Biochemist: The target is the VaFE repeat-containing surface-anchored protein from Corynebacterium, possibly just one domain of it.

Target sequence: PKISTNADFANGATQVVAGAQVNDTVTYENLVPGKEYTLFAELISKEDGKTVLGKGEKTFTPESANGEVVVTITVDESVKEPVEAAVAFEELTSVEVNDKGEDTPGTDSEKPNHIAEHKDIN

Starting minibinder: SRLSKAEFEELFDELDDIYQELRRLQAAGGKDEKDERRARLAKAFIEILRRMLAAGGRENEKIRRRIRRRMRRLRRIGGTEVDAALEAIEKLMQ

A model of the two together, with the target as the first chain:
Amino acid sequence: PKISTNADFANGATQVVAGAQVNDTVTYENLVPGKEYTLFAELISKEDGKTVLGKGEKTFTPESANGEVVVTITVDESVKEPVEAAVAFEELTSVEVNDKGEDTPGTDSEKPNHIAEHKDIN
Amino acid sequence: SRLSKAEFEELFDELDDIYQELRRLQAAGGKDEKDERRARLAKAFIEILRRMLAAGGRENEKIRRRIRRRMRRLRRIGGTEVDAALEAIEKLMQ
Repeated sequence: PKISTNADFANGATQVVAGAQVNDTVTYENLVPGKEYTLFAELISKEDGKTVLGKGEKTFTPESANGEVVVTITVDESVKEPVEAAVAFEELTSVEVNDKGEDTPGTDSEKPNHIAEHKDIN
Repeated sequence: SRLSKAEFEELFDELDDIYQELRRLQAAGGKDEKDERRARLAKAFIEILRRMLAAGGRENEKIRRRIRRRMRRLRRIGGTEVDAALEAIEKLMQ
């Protein structure tokens, strides 16, 4: 499986202020239809490449192996100054399947299977 | 009466929406002015769980596992009334 961010986020030209909601459209490939996945997203400042400006979480059950899902990231109220550029980092997990698409009915929800990630600053 | 597969999916989506709002309220801080809204949302969440169990969710192992995942999420939000209600729901799924 693979995930990637849409073109708007790939450009990274987003002004980010406290309390803003950023809709991160994530394209996925080779998921198992009918299985439950959870997508975690962080909005990362491009000014230092490491400061987390906000987080989002979306649980979904894809109808097709390839498609799109939107996760909403809310910028933390503690962000004091506008940030001129940000990028989204994402991790996709599942407790129902592993990264090979095999059923994992005994998986602990506190330790879900890692499926895919997107953490490219560029 | 029993719910269809599609109707269960709609209820799981609603649980997830409520959870996202509860997380947002928790991250915003400030207890007094938002305690009533948090309580109403938590109650709505619990009522959806009960509806799913009454409508065939107890008998389906996959549905039960998915319900337990949502229960763990709500327990992380916390609250004494939440804990008691979730314990009662867990006993129904035994």

Structural biologist: Every structure and outcome here is computed rather than measured, so treat the effects on binding as informed guesses.

Biochemist: Do R69T and R73A, in the binder's helix 3, leave it better or worse off?

Structural biologist: Better, by prediction. The starting binder has no convincing placement, whereas now Thr69 grazes the target's Glu36, Thr38, Thr59 and Val95, and Ala73 brushes its Glu57. Shorter side chains may let the helix settle closer, though neither earns separate credit. This becomes the working design.

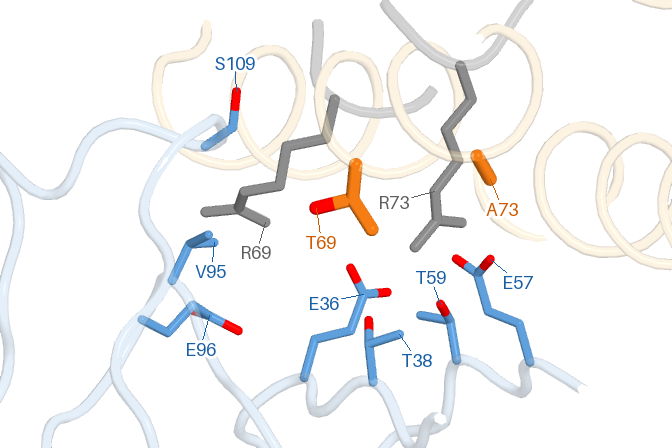
R69T and R73A near target Glu36, Thr38, Glu57, Thr59 and Val95, with old side chains gray, new ones orange and target residues blue. In every panel, a dashed line is a polar contact in that particular model; a bond that most other predictions lack is treated as absent in the text.

Biochemist: Is T69F beneficial, detrimental or neutral?

Structural biologist: Strongly detrimental in the model. Threonine's light contacts with the target give way to an uncertain pose. An aromatic ring probably needs more room than this spot offers, so Thr69 stays.

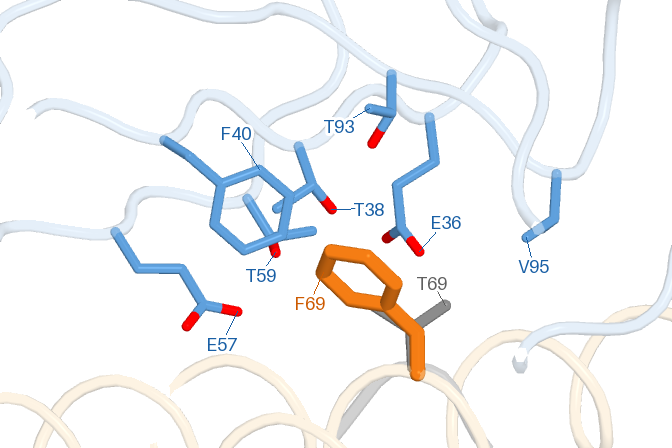
T69F overlaid on the earlier pose, near target Glu36, Thr38, Thr59 and Val95.

Biochemist: Is A28S with R66I a gain or a loss?

Structural biologist: Seemingly a large loss, with no reliable docking predicted. Ala28, in helix 1, only skims the target's Glu77, but Arg66, in helix 3, lies against its Glu36 in a salt bridge. Isoleucine cannot pair with that charge, which is the likelier cause. Neither replacement is kept.

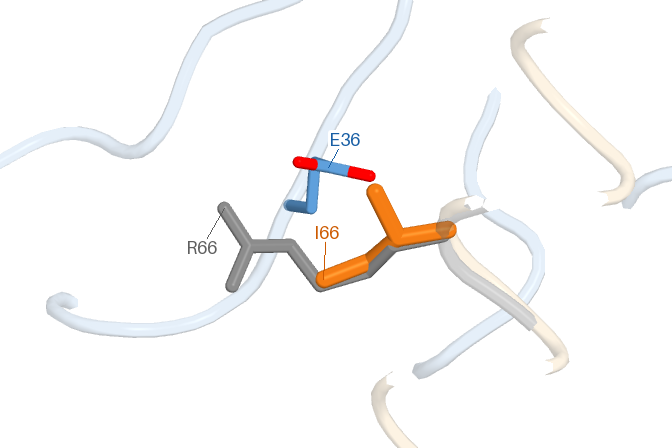
R66I overlaid on the earlier pose, beside target Glu36.

Biochemist: How do R23Q and R72P compare with the working design?

Structural biologist: They are predicted to be far worse, leaving the placement unresolved, and both are dropped. Arg23, in helix 1, rests on the target's Lys55 and hydrogen-bonds to its backbone. Arg72, in helix 3, bonds to the target's Ser109 backbone and lies along Ser109, Glu110 and Pro112. Proline cannot reach as arginine does, and may also distort the helix.

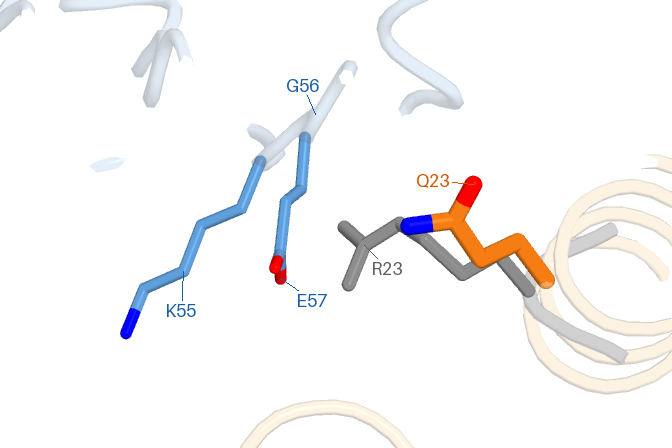
R23Q overlaid on the earlier pose, near target Lys55, Gly56 and Glu57.

Biochemist: How would you label R23Q paired with E61V?

Structural biologist: Beneficial, as computed, and both carry forward. Position 23 leaves the target's Lys55, and its backbone now hydrogen-bonds to target Gln21 and Thr74. In helix 3, Glu61's faint touch on target Pro105 disappears with valine. The binder's Gln20 also loses a bond to target Glu57, and its Arg65 leaves target Glu96, suggesting a shifted fit. Proline now looks like the previous candidate's problem.

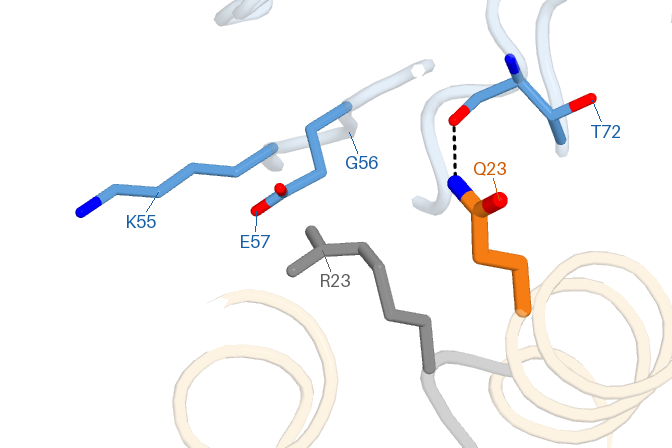
R23Q near target Lys55, Gly56, Glu57 and Thr72.

Biochemist: Do we gain or lose with Q23M and R70H?

Structural biologist: Apparently we lose heavily, as the model finds no dependable pose. Gln23's bonds use its backbone, so they don't readily explain this. Arg70, in helix 3, forms a salt bridge with the target's Glu36, which a shorter, mostly uncharged histidine would struggle to keep. We keep neither.

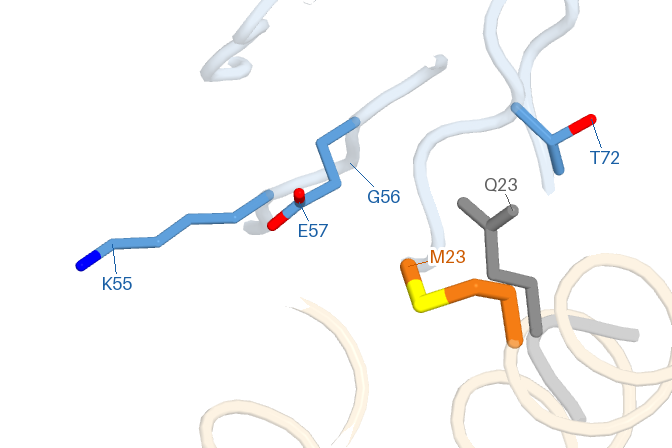
Q23M overlaid on the earlier pose, near target Lys55, Gly56, Glu57 and Thr72.

Biochemist: Does the binder fare better or worse with Q23E and R72K?

Structural biologist: Far worse, the prediction says, with the docking in doubt. Arg72 hydrogen-bonds to the target's Ser109 and pairs with its Glu110, and lysine at least preserves that charge. Glu23 brings a negative charge near the target's Glu57, so repulsion is plausible. The working design stands.

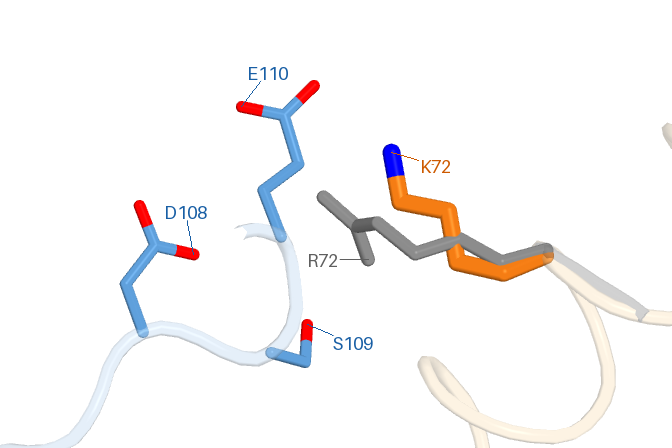
R72K overlaid on the earlier pose, near target Asp108, Ser109 and Glu110.

Biochemist: What label fits D16E with R70K?

Structural biologist: Severely detrimental, by prediction: no credible pose survives, and both are discarded. Asp16, in helix 1, just grazes the target's Thr59, while Arg70 pairs with its Glu36. Both charges are preserved, so shape may matter. Perhaps glutamate crowds the interface, or lysine cannot reproduce arginine's reach and bonding geometry.

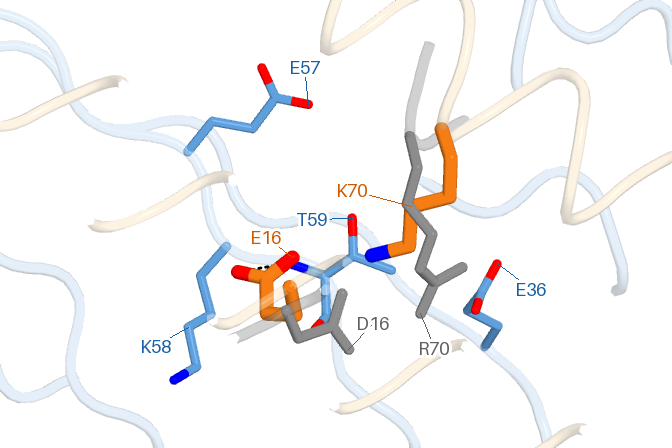
D16E and R70K near target Glu36, Glu57, Lys58 and Thr59.

Biochemist: Would you call Y19H, in helix 1, a gain or a loss?

Structural biologist: A predicted gain, so His19 joins the working design. Both rings rest against the target's Glu57. The smaller, more polar histidine might suit that acidic neighbor, but the contacts themselves don't explain the difference.

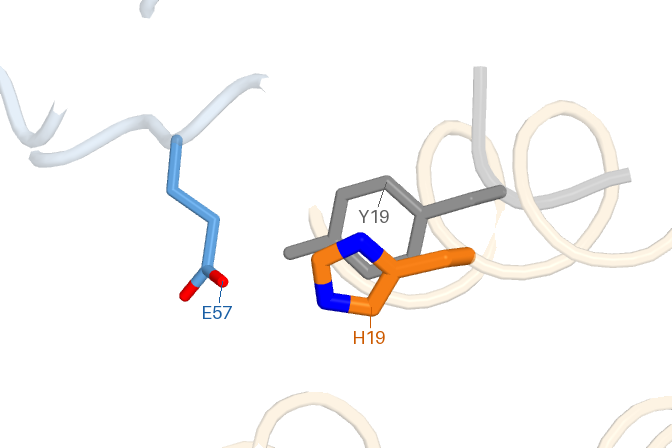
Y19H beside target Glu57.

Biochemist: Where do V61E and K62L leave binding?

Structural biologist: Better, in the model, and both are adopted. Neither Val61 nor Lys62 holds a lasting contact. The restored Glu61 sits against the target's Pro105 and accepts a hydrogen bond from its Gly106 backbone, while Leu62 leans on its Glu96. The binder's Arg24 and Arg65 also gain packing on target Gln21 and Thr107, respectively. A better grip on the target's loops may account for it, though the credit cannot be divided.

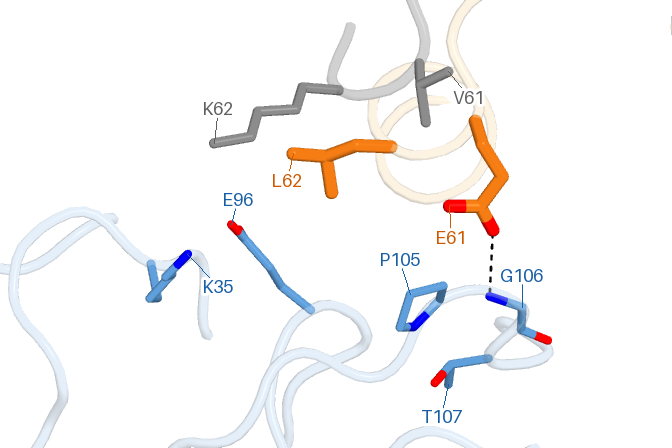
V61E and K62L near target Glu96, Pro105, Gly106 and Thr107.

Biochemist: Is I46L, in helix 2, helpful, harmful or neutral?

Structural biologist: Neutral, as modelled. Neither side chain consistently meets the target, and the two are similarly hydrophobic. The backbone of the binder's Arg65 gains a bond to target Ser109, without evident benefit. Ile46 stays.

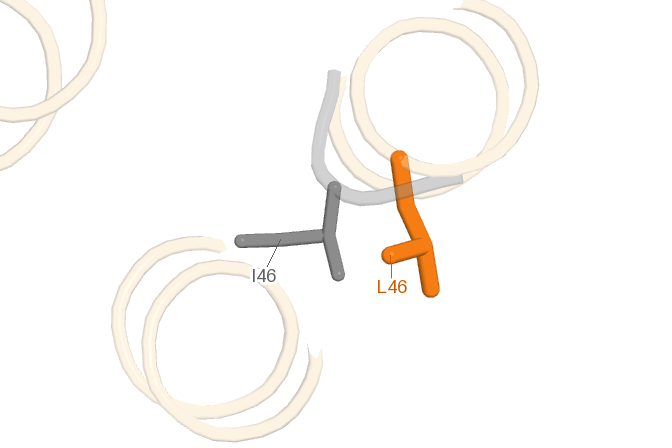
I46L, with no target residue close enough to draw.

Biochemist: Do R65M and R76E amount to a gain or a loss?

Structural biologist: Seemingly a major loss, with no trustworthy complex predicted. In helix 3, Arg65 bonds to the backbone of target Val95 and Thr104 and nestles against Val95, Pro105 and Thr107. Methionine lacks those hydrogen-bond donors. Arg76 lies on the target's Phe40 and pairs with its Glu57, which glutamate should repel. Either could be responsible, and both are rejected.

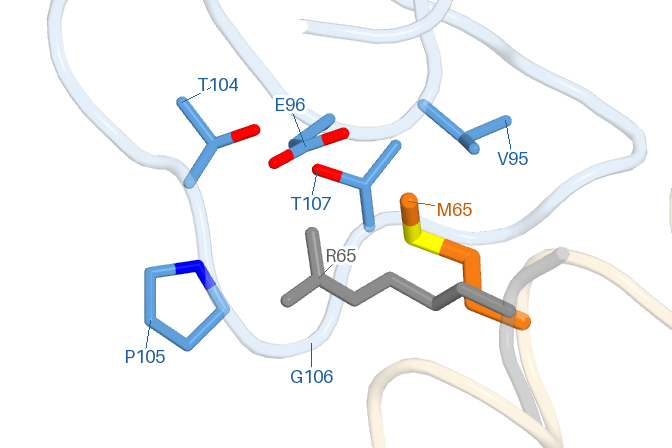
R65M overlaid on the earlier pose, near target Val95, Thr104, Pro105 and Thr107.

Biochemist: Does R66Y with R76E bind better or worse?

Structural biologist: Much worse, by prediction, and the binder's placement is again uncertain. Tyrosine gives up Arg66's salt bridge to the target's Glu36, while Glu76 reverses the charge facing its Glu57. Removing two charge pairs from an acidic surface plausibly explains it. Both arginines stay.

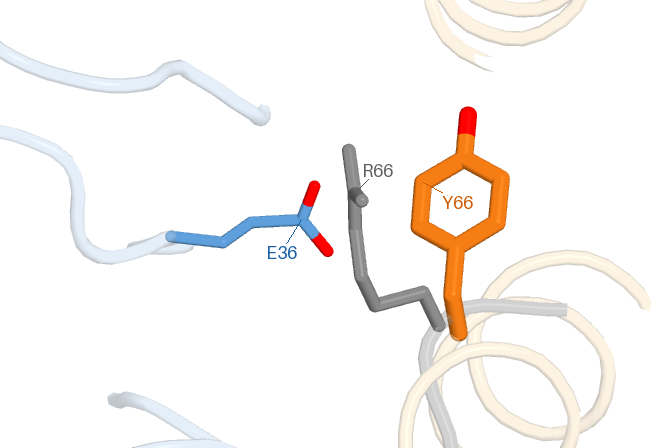
R66Y overlaid on the earlier pose, beside target Glu36.

Biochemist: How would you classify H19Y with I46L?

Structural biologist: Computationally neutral, so neither is kept. Tyr19 touches the target's Glu57 more lightly than histidine does, and Leu46 stays off the interface. Elsewhere contacts are traded: the binder's Gln23, for instance, exchanges a bond to the target's Glu57 backbone for bonds to its Gln21 and Thr72. Histidine's earlier advantage may therefore depend on context.

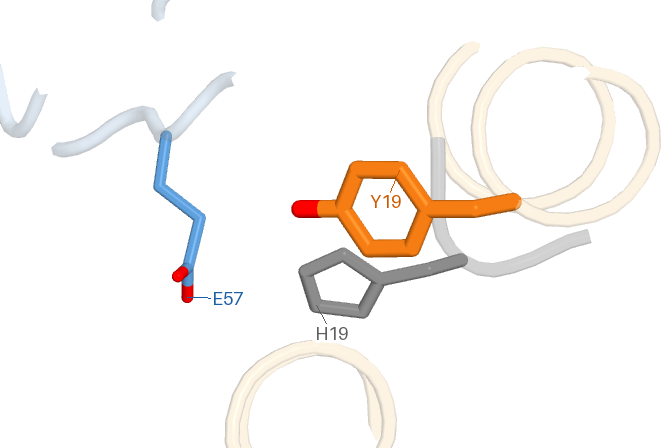
H19Y beside target Glu57.

Biochemist: Is E61K a gain or a loss?

Structural biologist: A predicted loss, so Glu61 stays. Lysine keeps neither the packing on target Pro105 nor the bond to the Gly106 backbone, which its side chain cannot accept. The binder's Arg65 and Arg72 also lose packing on target Thr107 and Ser109, respectively. Even on an acidic target, this spot seems to disfavor a positive charge.

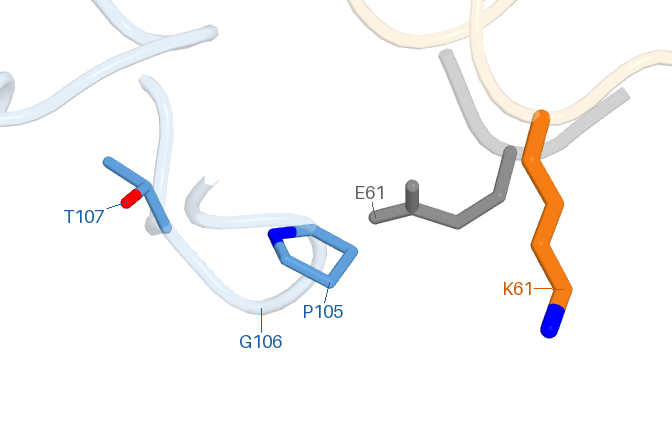
E61K near target Pro105, Gly106 and Thr107.

Biochemist: With R72K alone, does the candidate come out ahead of the working design or behind it?

Structural biologist: Neither; predicted binding looks about equal, and Arg72 remains. Lysine preserves the packing on target Ser109 and Glu110 and the salt bridge to Glu110, and adds a bond to the Ser109 backbone. Either positive side chain seems to serve. That casts suspicion on Q23E in the earlier pairing, although the working design has since changed.

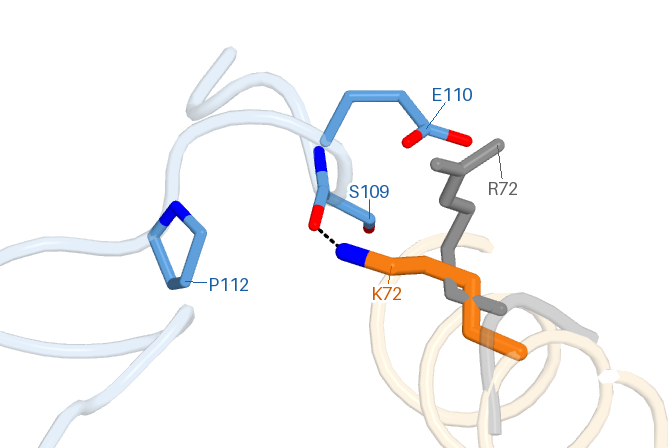
R72K near target Ser109, Glu110 and Pro112.

Biochemist: What is your label for R65Q with A73R?

Structural biologist: Strongly detrimental, by prediction, so neither is adopted. Gln65 gives up arginine's bonds to the target's Val95 and Thr104 backbone and bonds to its Ser109 instead. Arg73 turns alanine's slight touch on target Glu57 into a salt bridge and also bonds to target Thr59. However, the binder's His19 and Gln23 lose their hold on Glu57, and its Arg24 leaves target Gln21. The new bonds apparently don't repay those losses.

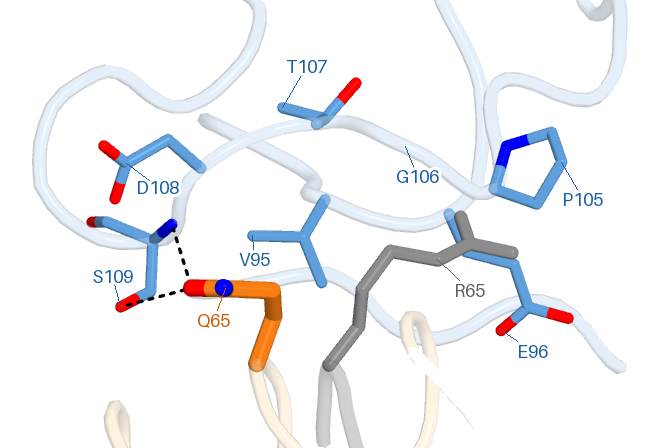
R65Q near target Val95, Pro105, Thr107, Asp108 and Ser109.

Biochemist: Which design is best overall?

Structural biologist: The one carrying Y19H, R23Q, K62L, R69T and R73A, with Glu61 back as it began. It is predicted to bind far better than the start, with a confidently modelled interface.

Final sequence: SRLSKAEFEELFDELDDIHQELQRLQAAGGKDEKDERRARLAKAFIEILRRMLAAGGRENELIRRRIRTRMRALRRIGGTEVDAALEAIEKLMQ

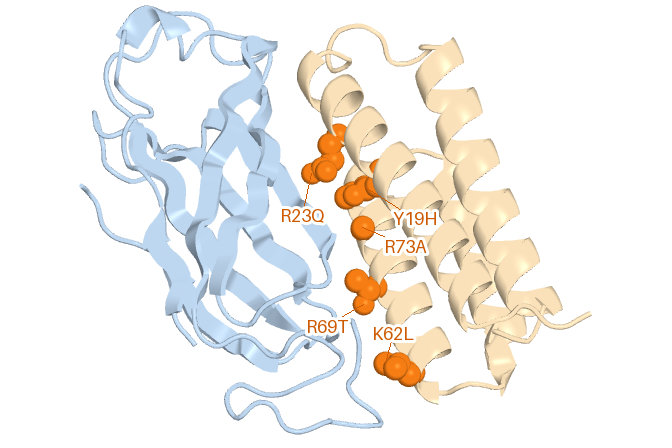
The final complex, with the target pale blue, the binder pale orange and side chains that differ from the start as orange spheres.

Biochemist: What does this target want from a binder?

Structural biologist: The predictions favor a helix 3 that places positive charges precisely: Arg66 and Arg70 at the target's Glu36, Arg76 at its Glu57 and Phe40, and arginine or lysine at 72 for its Glu110. Arg65 supplies hydrogen bonds to the target's backbone at Val95 and Thr104, while Glu61 accepts one from its Gly106 and Leu62 covers its Glu96. Small side chains appear to suit binder positions 69 and 73.

On helix 1, they favor a ring at 19 and neutral, polar Gln23 beside the target's Glu57, with Arg24 against its Gln21 and Ala27 close to its Thr74 and Glu77.

They argue against phenylalanine at 69 and lysine at 61. Paired replacements also caution, less decisively, against proline at 72, glutamate at 23 or 76, and giving up the arginines at 65, 66 and 70.